# Side-chain swaps in a minibinder against a Vibrio type II secretion system F family protein

The starting design was an 84-residue helical minibinder that could not be placed on its target with any confidence. The target was a type II secretion system F family protein from Vibrio, possibly a single domain of it. All structures and outcomes here were computed, not measured, so every statement about binding is a prediction from a modelled interface.

Target sequence: MKTTTPQLKNFRWKGVNSSGKKTSGQTLAMSEIEVRERLDAQHIKIKKLKKSSISFLTKLSHRVKGKDITVFTRQISTMLVTGVPLVQALKLVSDNHKKAEMKSILMSVTRAVEAGTPMSKAMRTASNHFDPLYTDLIATGEQSGNLAEVSERVATNREKNEQLRAKMIK

Starting design: DILFILAQMYLILSNIYAFLQDKGGGLSEDMKREIREILKAIKDEIDRVEEKIKKSSEDSKGDKKFLKFVKKLLERVEEELDKN

Computed backbone of the complex, before any changes:
Amino acid sequence: MKTTTPQLKNFRWKGVNSSGKKTSGQTLAMSEIEVRERLDAQHIKIKKLKKSSISFLTKLSHRVKGKDITVFTRQISTMLVTGVPLVQALKLVSDNHKKAEMKSILMSVTRAVEAGTPMSKAMRTASNHFDPLYTDLIATGEQSGNLAEVSERVATNREKNEQLRAKMIK
Amino acid sequence: DILFILAQMYLILSNIYAFLQDKGGGLSEDMKREIREILKAIKDEIDRVEEKIKKSSEDSKGDKKFLKFVKKLLERVEEELDKN
Repeated sequence: MKTTTPQLKNFRWKGVNSSGKKTSGQTLAMSEIEVRERLDAQHIKIKKLKKSSISFLTKLSHRVKGKDITVFTRQISTMLVTGVPLVQALKLVSDNHKKAEMKSILMSVTRAVEAGTPMSKAMRTASNHFDPLYTDLIATGEQSGNLAEVSERVATNREKNEQLRAKMIK
Repeated sequence: DILFILAQMYLILSNIYAFLQDKGGGLSEDMKREIREILKAIKDEIDRVEEKIKKSSEDSKGDKKFLKFVKKLLERVEEELDKN
């Protein structure tokens, strides 16, 4: 039995930019909808969009790891603690993320939260990289109005565990 | 506006910090120079933001707190860069 998450795909596209000039490119994404959303944000009107394959090595280089979740959690918690609204913080992190898988996950979370879904539920739906313990802790912070504090604690605990693991390997 | 600028500086520093920790060494001199140029630009922007906060007569506790986080992370990035 396969354990699957939505896989990265390469999308070749052709369109017209805001200057009226023809443009084309390739975008790594989880879905066609994500590609259309990203190109629309760049003011590119798509004329053609076609899925193509990507190499296994390329997929691995864009795969989310546990450290990516830890860095994300620290970034969000710091922004929340200082008063950045959650949706704005999510957009800032997702817009600047380099790994296609993580960017896709965070865009999905952001979209759901904008639509009124609790962040914990949005995370659960978006990816198994947010495990049940993680999302349960986030849910607790949401219910108590202490999301900034709880996310800070989660970030700290994850950072400590990663430091401890690094020492054990040495 | 100030909060947004602080958030962007924090993200840049956080990503540099994570990158340096992943490398553990082996940075080229060109790469170190580029990072130091980015850090200098961030230091200059911190000075501008600090001046804006001083000119504001309004309550700026959140801005000051975030600026403290940014400055602290900058120090950590500089320390990590010196280890490489």

Each mutant carried one or two swaps in the binder and was compared with the baseline, the best design up to that point.

## I2M/G62Q

The first mutant changed I2 in helix 1 and G62 in helix 3, neither of which had contacts that could be assigned. It ranked better and became the baseline, carrying both swaps forward. The binder now had a defined pose, in which Q62 grazed target T82 and G83 while M2 made no consistent contact. Replacing glycine may have steadied helix 3, but the two swaps were not tested separately.

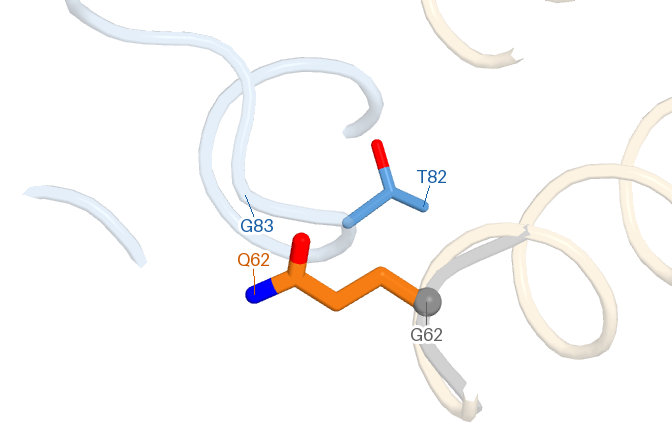
G62Q near target T82 and G83, with the old binder laid onto the new pose; in the close-ups, old side chains are gray, new ones orange and target residues blue. Dashes in these pictures mark polar contacts in a single prediction; the discussion ignores those that don't recur across predictions.

## Y10F/S57P

Y10, in helix 1, lay against target T78 and hydrogen-bonded to it, whereas the loop residue S57 had no lasting contact. Predicted affinity was lower for this pair, and the pose became uncertain. Phenylalanine lacks the hydroxyl of tyrosine and proline restricts the backbone, so either swap could have contributed.

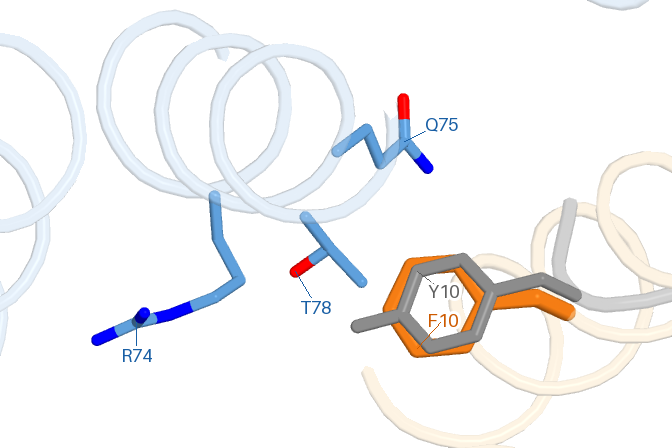
Y10F beside target R74, Q75 and T78.

## Y10F/L11V

Here the swap at Y10, the partner of target T78, was combined with one at its helix 1 neighbor L11, which touched target Q75, M79, L92, V93 and N96. The calculation disfavored the mutant and gave no reliable placement. A hydroxyl and some nonpolar bulk had been removed together, leaving their separate effects unresolved.

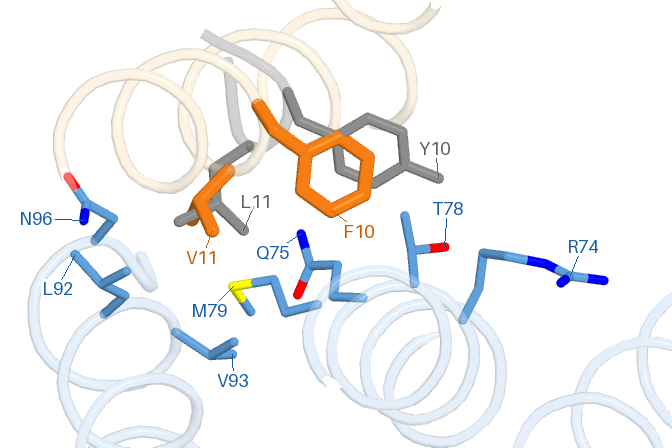
Y10F and L11V with target Q75, T78, M79, L92, V93 and N96.

## I16F/F69M

I16 in helix 1 only brushed target F56, while F69 in helix 3 rested on target T78 and T82. This mutant ranked worse and had no dependable pose. A flexible methionine may have covered the two threonines less well than a flat ring, although the added bulk at position 16 could also have interfered.

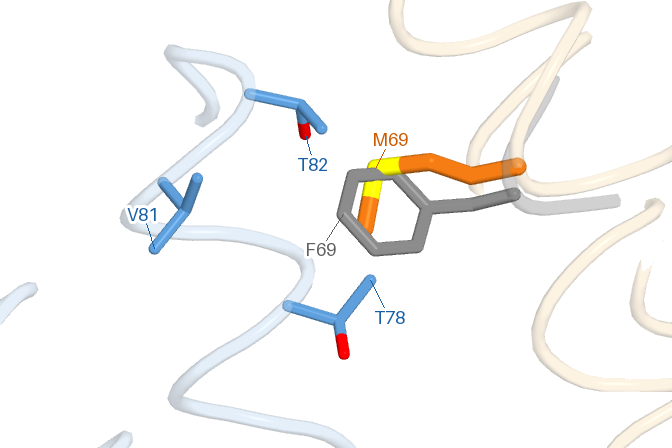
F69M near target T78, V81 and T82.

## Y10F

This single swap removed just the hydroxyl from Y10, the residue hydrogen-bonded to target T78. Predicted affinity was far lower, and the binder could no longer be placed reliably. Because the ring was retained, the hydrogen bond was probably important for anchoring helix 1. This swap could also account for both earlier results that included it.

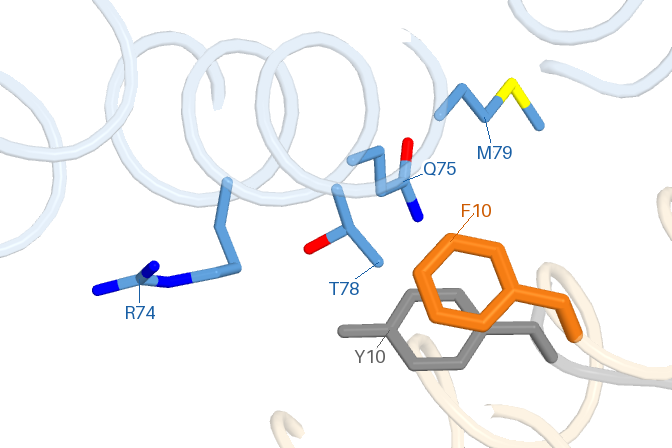
Y10F with target R74, Q75, T78 and M79.

## E34N/I38L

Both positions lay in helix 2, where E34 lightly touched target R12, S53, I54 and S55, and I38 leaned on target I54. The pair was computed to be strongly unfavorable, with no trustworthy pose. Such modest contacts did not readily explain so large an effect. Asparagine's weaker preference for helices was one possible factor.

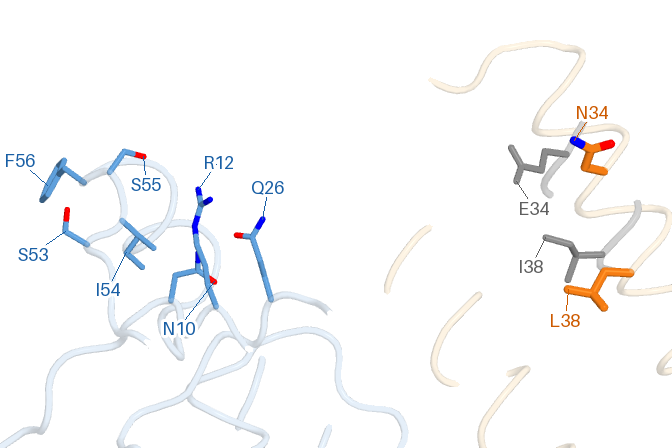
E34N and I38L near target R12, S53, I54, S55 and F56.

## I5L/R48Q

I5 in helix 1 skimmed target L8, and R48 in helix 2 lay against target R38, bringing two positive charges together. The mutant ranked worse. Neither new residue kept a regular contact, and the pose shifted so that binder D22 touched target K67 while binder Q21 lost its hydrogen bond to that lysine. Any relief of charge repulsion was apparently outweighed by other changes.

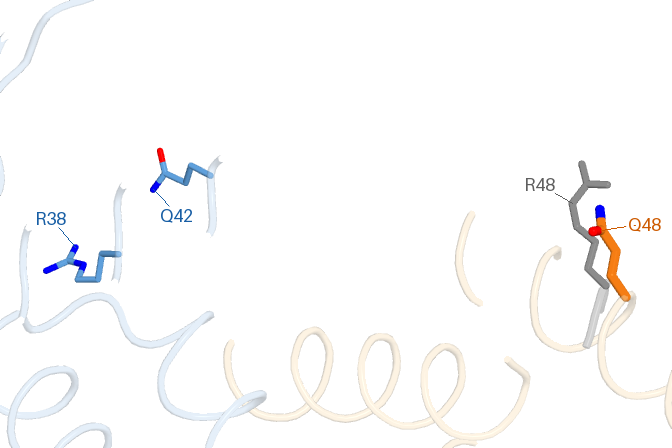
R48Q near target R38 and Q42.

## S14I

S14, a small polar residue in helix 1, sat against target Q75 and hydrogen-bonded to it. The calculation strongly disfavored isoleucine here and yielded no convincing pose. Isoleucine has no side-chain group able to make that bond and is also bulkier, so lost polarity, crowding or both were likely responsible.

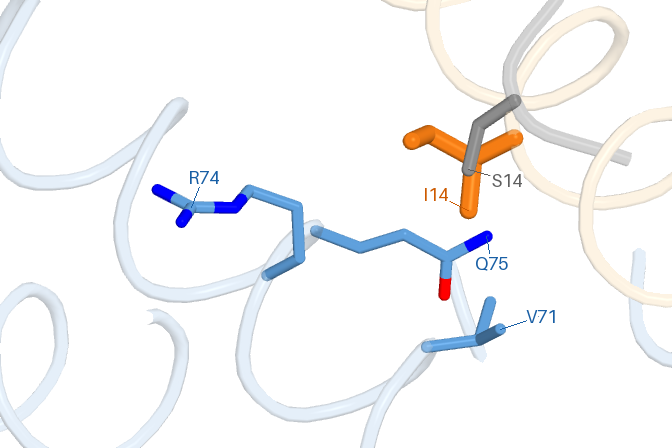
S14I beside target V71, R74 and Q75.

## M9V/A41K

M9 in helix 1 made a glancing contact with target L8, and A41 in helix 2 met target Q26. With both swaps, predicted affinity was lower and the placement became unreliable. Lysine may have been too long for the space that alanine occupied, and valine is less suited to a helix than methionine, but neither explanation was tested alone.

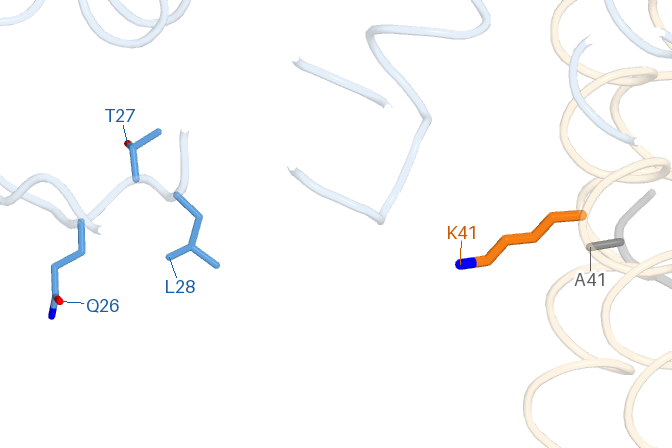
A41K near target Q26, T27 and L28.

## L11T/F19R

In helix 1, L11 contacted target Q75, M79, L92, V93 and N96, while F19 lay on target F56. The combination was computed to be unfavorable. In a shifted pose, T11 touched only target N96, and R19 approached the like charge of target K98. Binder N15 gained a hydrogen bond to the backbone of target N96, which seemingly did not make up for the lost hydrophobic contacts and added repulsion.

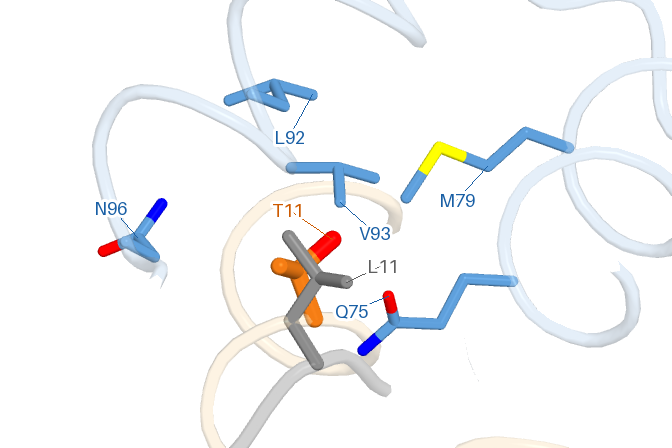
L11T with target Q75, M79, L92, V93 and N96.

## Q8Y/F66W

Q8 in helix 1 hydrogen-bonded to the backbone of target P6 and L8 and touched target Q7, L8 and L92. F66 in helix 3 rested on target T82. The mutant ranked far worse, and its position on the target was left unresolved. Both swaps enlarged interface residues, so crowding was plausible, as was an effect of losing the glutamine's hydrogen bonds.

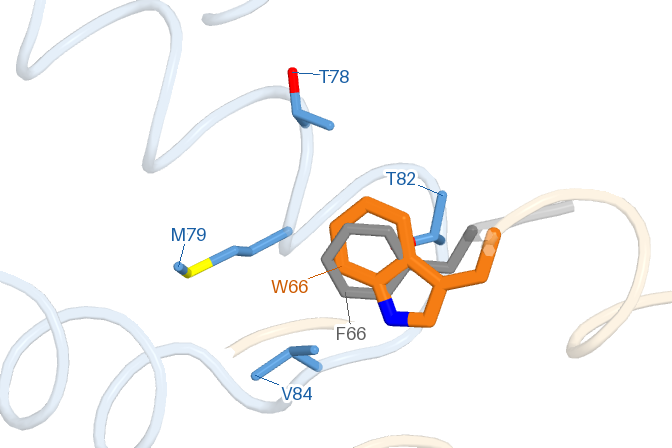
F66W near target T78, M79, T82 and V84.

## F4L/F66L

F4 in helix 1 contacted target T5, P6, M30 and L92, and F66 in helix 3 contacted target T82. Predicted affinity was higher with the two leucines, and both entered the baseline.

The pose shifted, placing L4 against target Q88 and L92. L66 stayed on target T82 and was joined there by binder K65, while binder Q21 lost its hydrogen bond to target K67. The smaller side chains may have let the helices settle more comfortably, though neither swap could be credited individually.

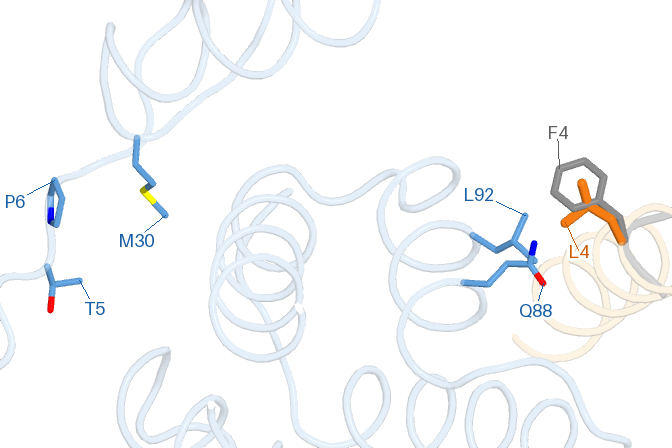
F4L with target T5, P6, M30, Q88 and L92.

## Q8L/L66Y

In the new baseline, Q8 in helix 1 only grazed target L92, and L66 in helix 3 lay against target T82. These swaps were strongly disfavored by the calculation, and no secure pose remained. As with the earlier tryptophan, a large ring at position 66 may have been hard to accommodate, but a contribution from Q8L could not be excluded.

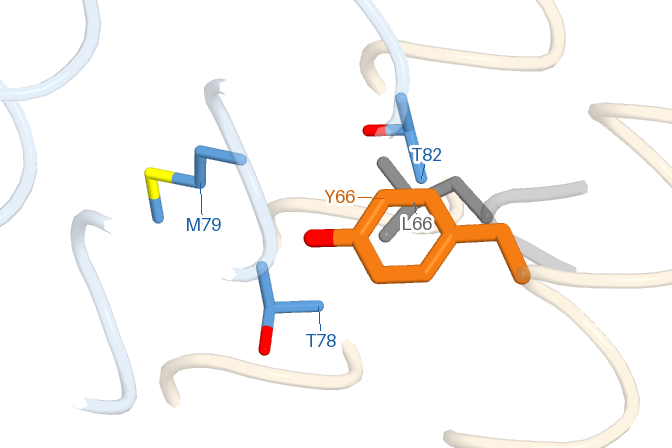
L66Y near target T78, M79 and T82.

## S14T/F69I

S14 in helix 1 both touched and hydrogen-bonded to target Q75, while F69 in helix 3 spanned target T78 and T82. The mutant ranked worse. In the altered pose, T14 kept the hydrogen bond but lost the close packing, I69 reached only T78, and binder Y10 gained contact with target Q75. Two branched side chains thus preserved only part of the original fit, which may explain the decline.

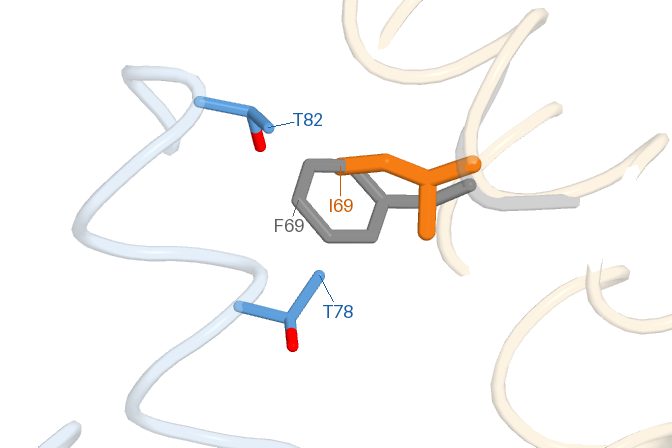
F69I with target T78 and T82, with the old binder laid onto the new pose.

## S14A/F69W

This mutant also altered S14, the partner of target Q75, and F69, which covered target T78 and T82. Predicted affinity was far lower, and the pose was indeterminate. Alanine is small but cannot form the side-chain hydrogen bond, consistent with a need for a hydroxyl at position 14. Tryptophan may also have been too large at position 69.

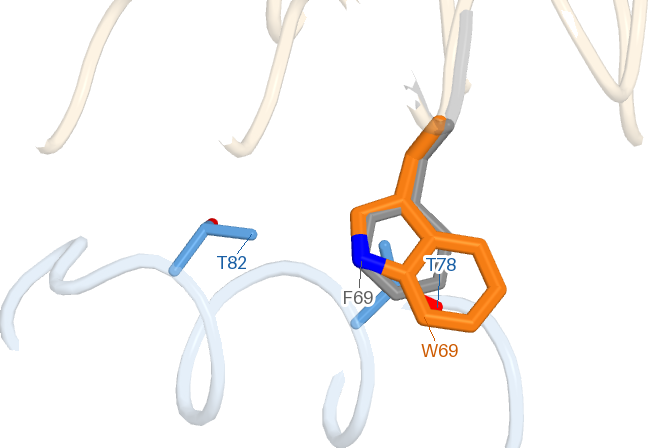
F69W near target T78 and T82, with the variant laid onto the earlier design's pose.

## Q8L/Q62N

Q8 in helix 1 had only its light contact with target L92, and Q62 in helix 3 now lay against target T82. The calculation favored this pair, which was carried into the baseline.

L8 brushed target N96, and N62 remained on target T82. Elsewhere, binder L3 gained contact with target G83 and binder A7 with target M79, suggesting that helix 1 sat more snugly. The tolerance of Q8L here also pointed to L66Y as the likelier cause of the earlier Q8L/L66Y result.

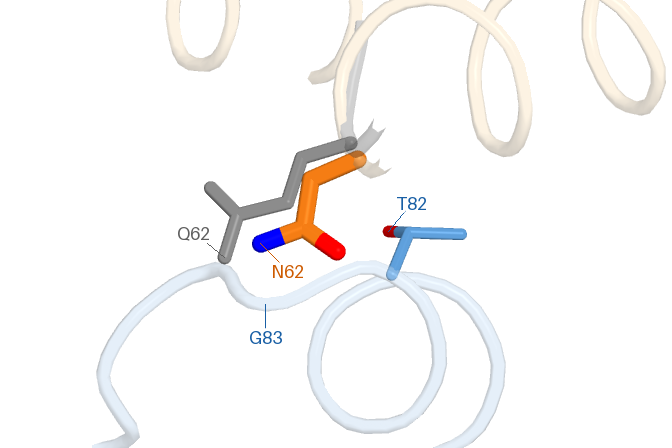
Q62N beside target T82 and G83.

## L8G/K65Y

L8 in helix 1 was in marginal contact with target N96, and K65 in helix 3 rested on target T82. Together the swaps were computed to be unfavorable. G8 skimmed target L92, while Y65 reached both V81 and T82 on the target. The wider contact of tyrosine may have been offset by glycine, which tends to destabilize helices.

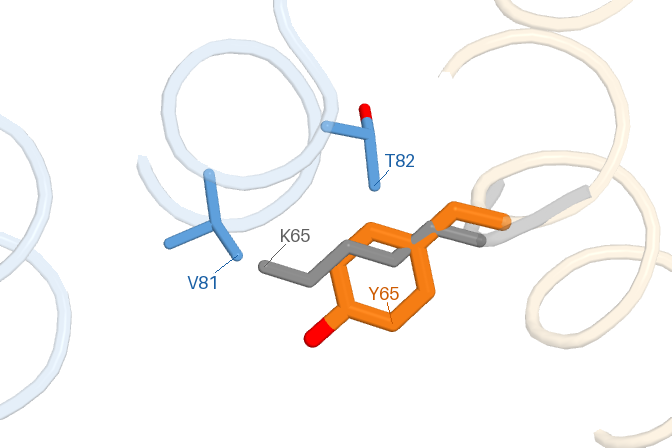
K65Y near target V81 and T82.

## L11V

L11 in helix 1 contacted target Q75, M79, L92, V93 and N96. With valine in its place, predicted affinity was higher, and the swap was kept.

V11 retained the hydrophobic partners M79, L92 and V93 while withdrawing from the two polar ones. Binder L8 now lay against target L92, and binder N15 hydrogen-bonded to the backbone of target N96. A shorter side chain that remained nonpolar, unlike threonine, probably let the helix approach more closely. The earlier mutant containing L11V had also carried Y10F, on a different baseline, and so had not revealed this effect.

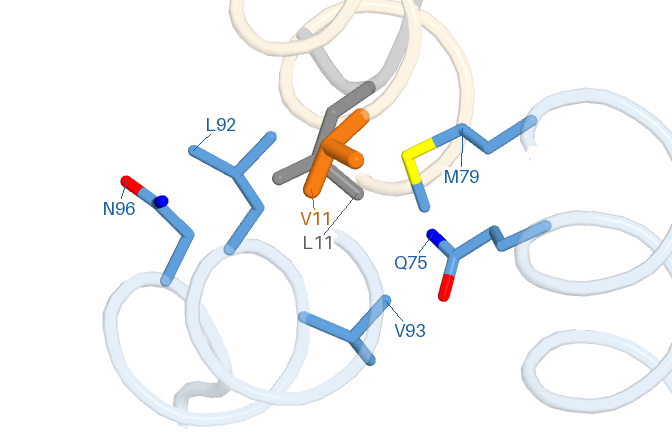
L11V with target Q75, M79, L92, V93 and N96.

## The final design and what the target favors

The L11V mutant was the best design overall. It ranked far better than the start, had a confidently predicted interface, and differed from the start by I2M/F4L/Q8L/L11V/G62N/F66L.

Final design: DMLLILALMYVILSNIYAFLQDKGGGLSEDMKREIREILKAIKDEIDRVEEKIKKSSEDSKNDKKLLKFVKKLLERVEEELDKN

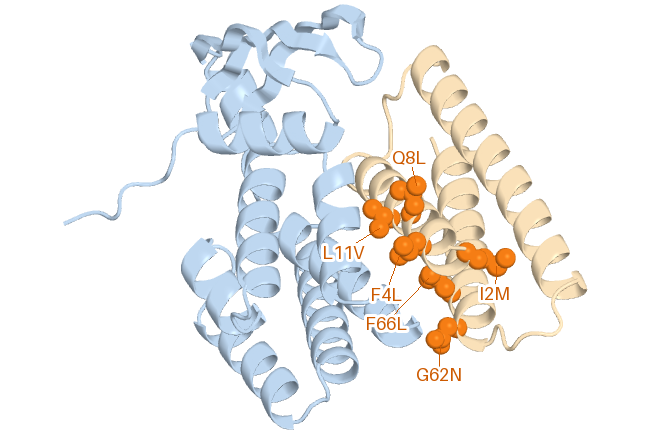
The whole final complex, with the target in pale blue, the binder in pale orange and the side chains that differ from the start as orange spheres.

The predictions favored an interface carried by binder helices 1 and 3. Along helix 1, small to medium aliphatic residues suited a largely hydrophobic surface: binder L3, L4, A7 and L8 met target V84, Q88, M79 and L92, respectively, and binder V11 fitted against target M79, L92 and V93. Beside this patch, the target favored hydrogen-bonding partners. Binder Y10 bonded to target T78, binder S14 to target Q75, and binder N15 to both Q75 and the backbone of N96. On helix 3, binder N62, K65, L66 and F69 gathered around target T82, with F69 also covering T78.

The clearest guidance, from single swaps, was to keep tyrosine at position 10, a small hydroxyl-bearing residue at 14 and a compact hydrophobic one at 11. Paired swaps more tentatively favored leucine at 4 and 66 and phenylalanine at 69. They also argued against tyrosine or tryptophan at 66, glycine at 8, threonine at 11 and a positive charge near target K98.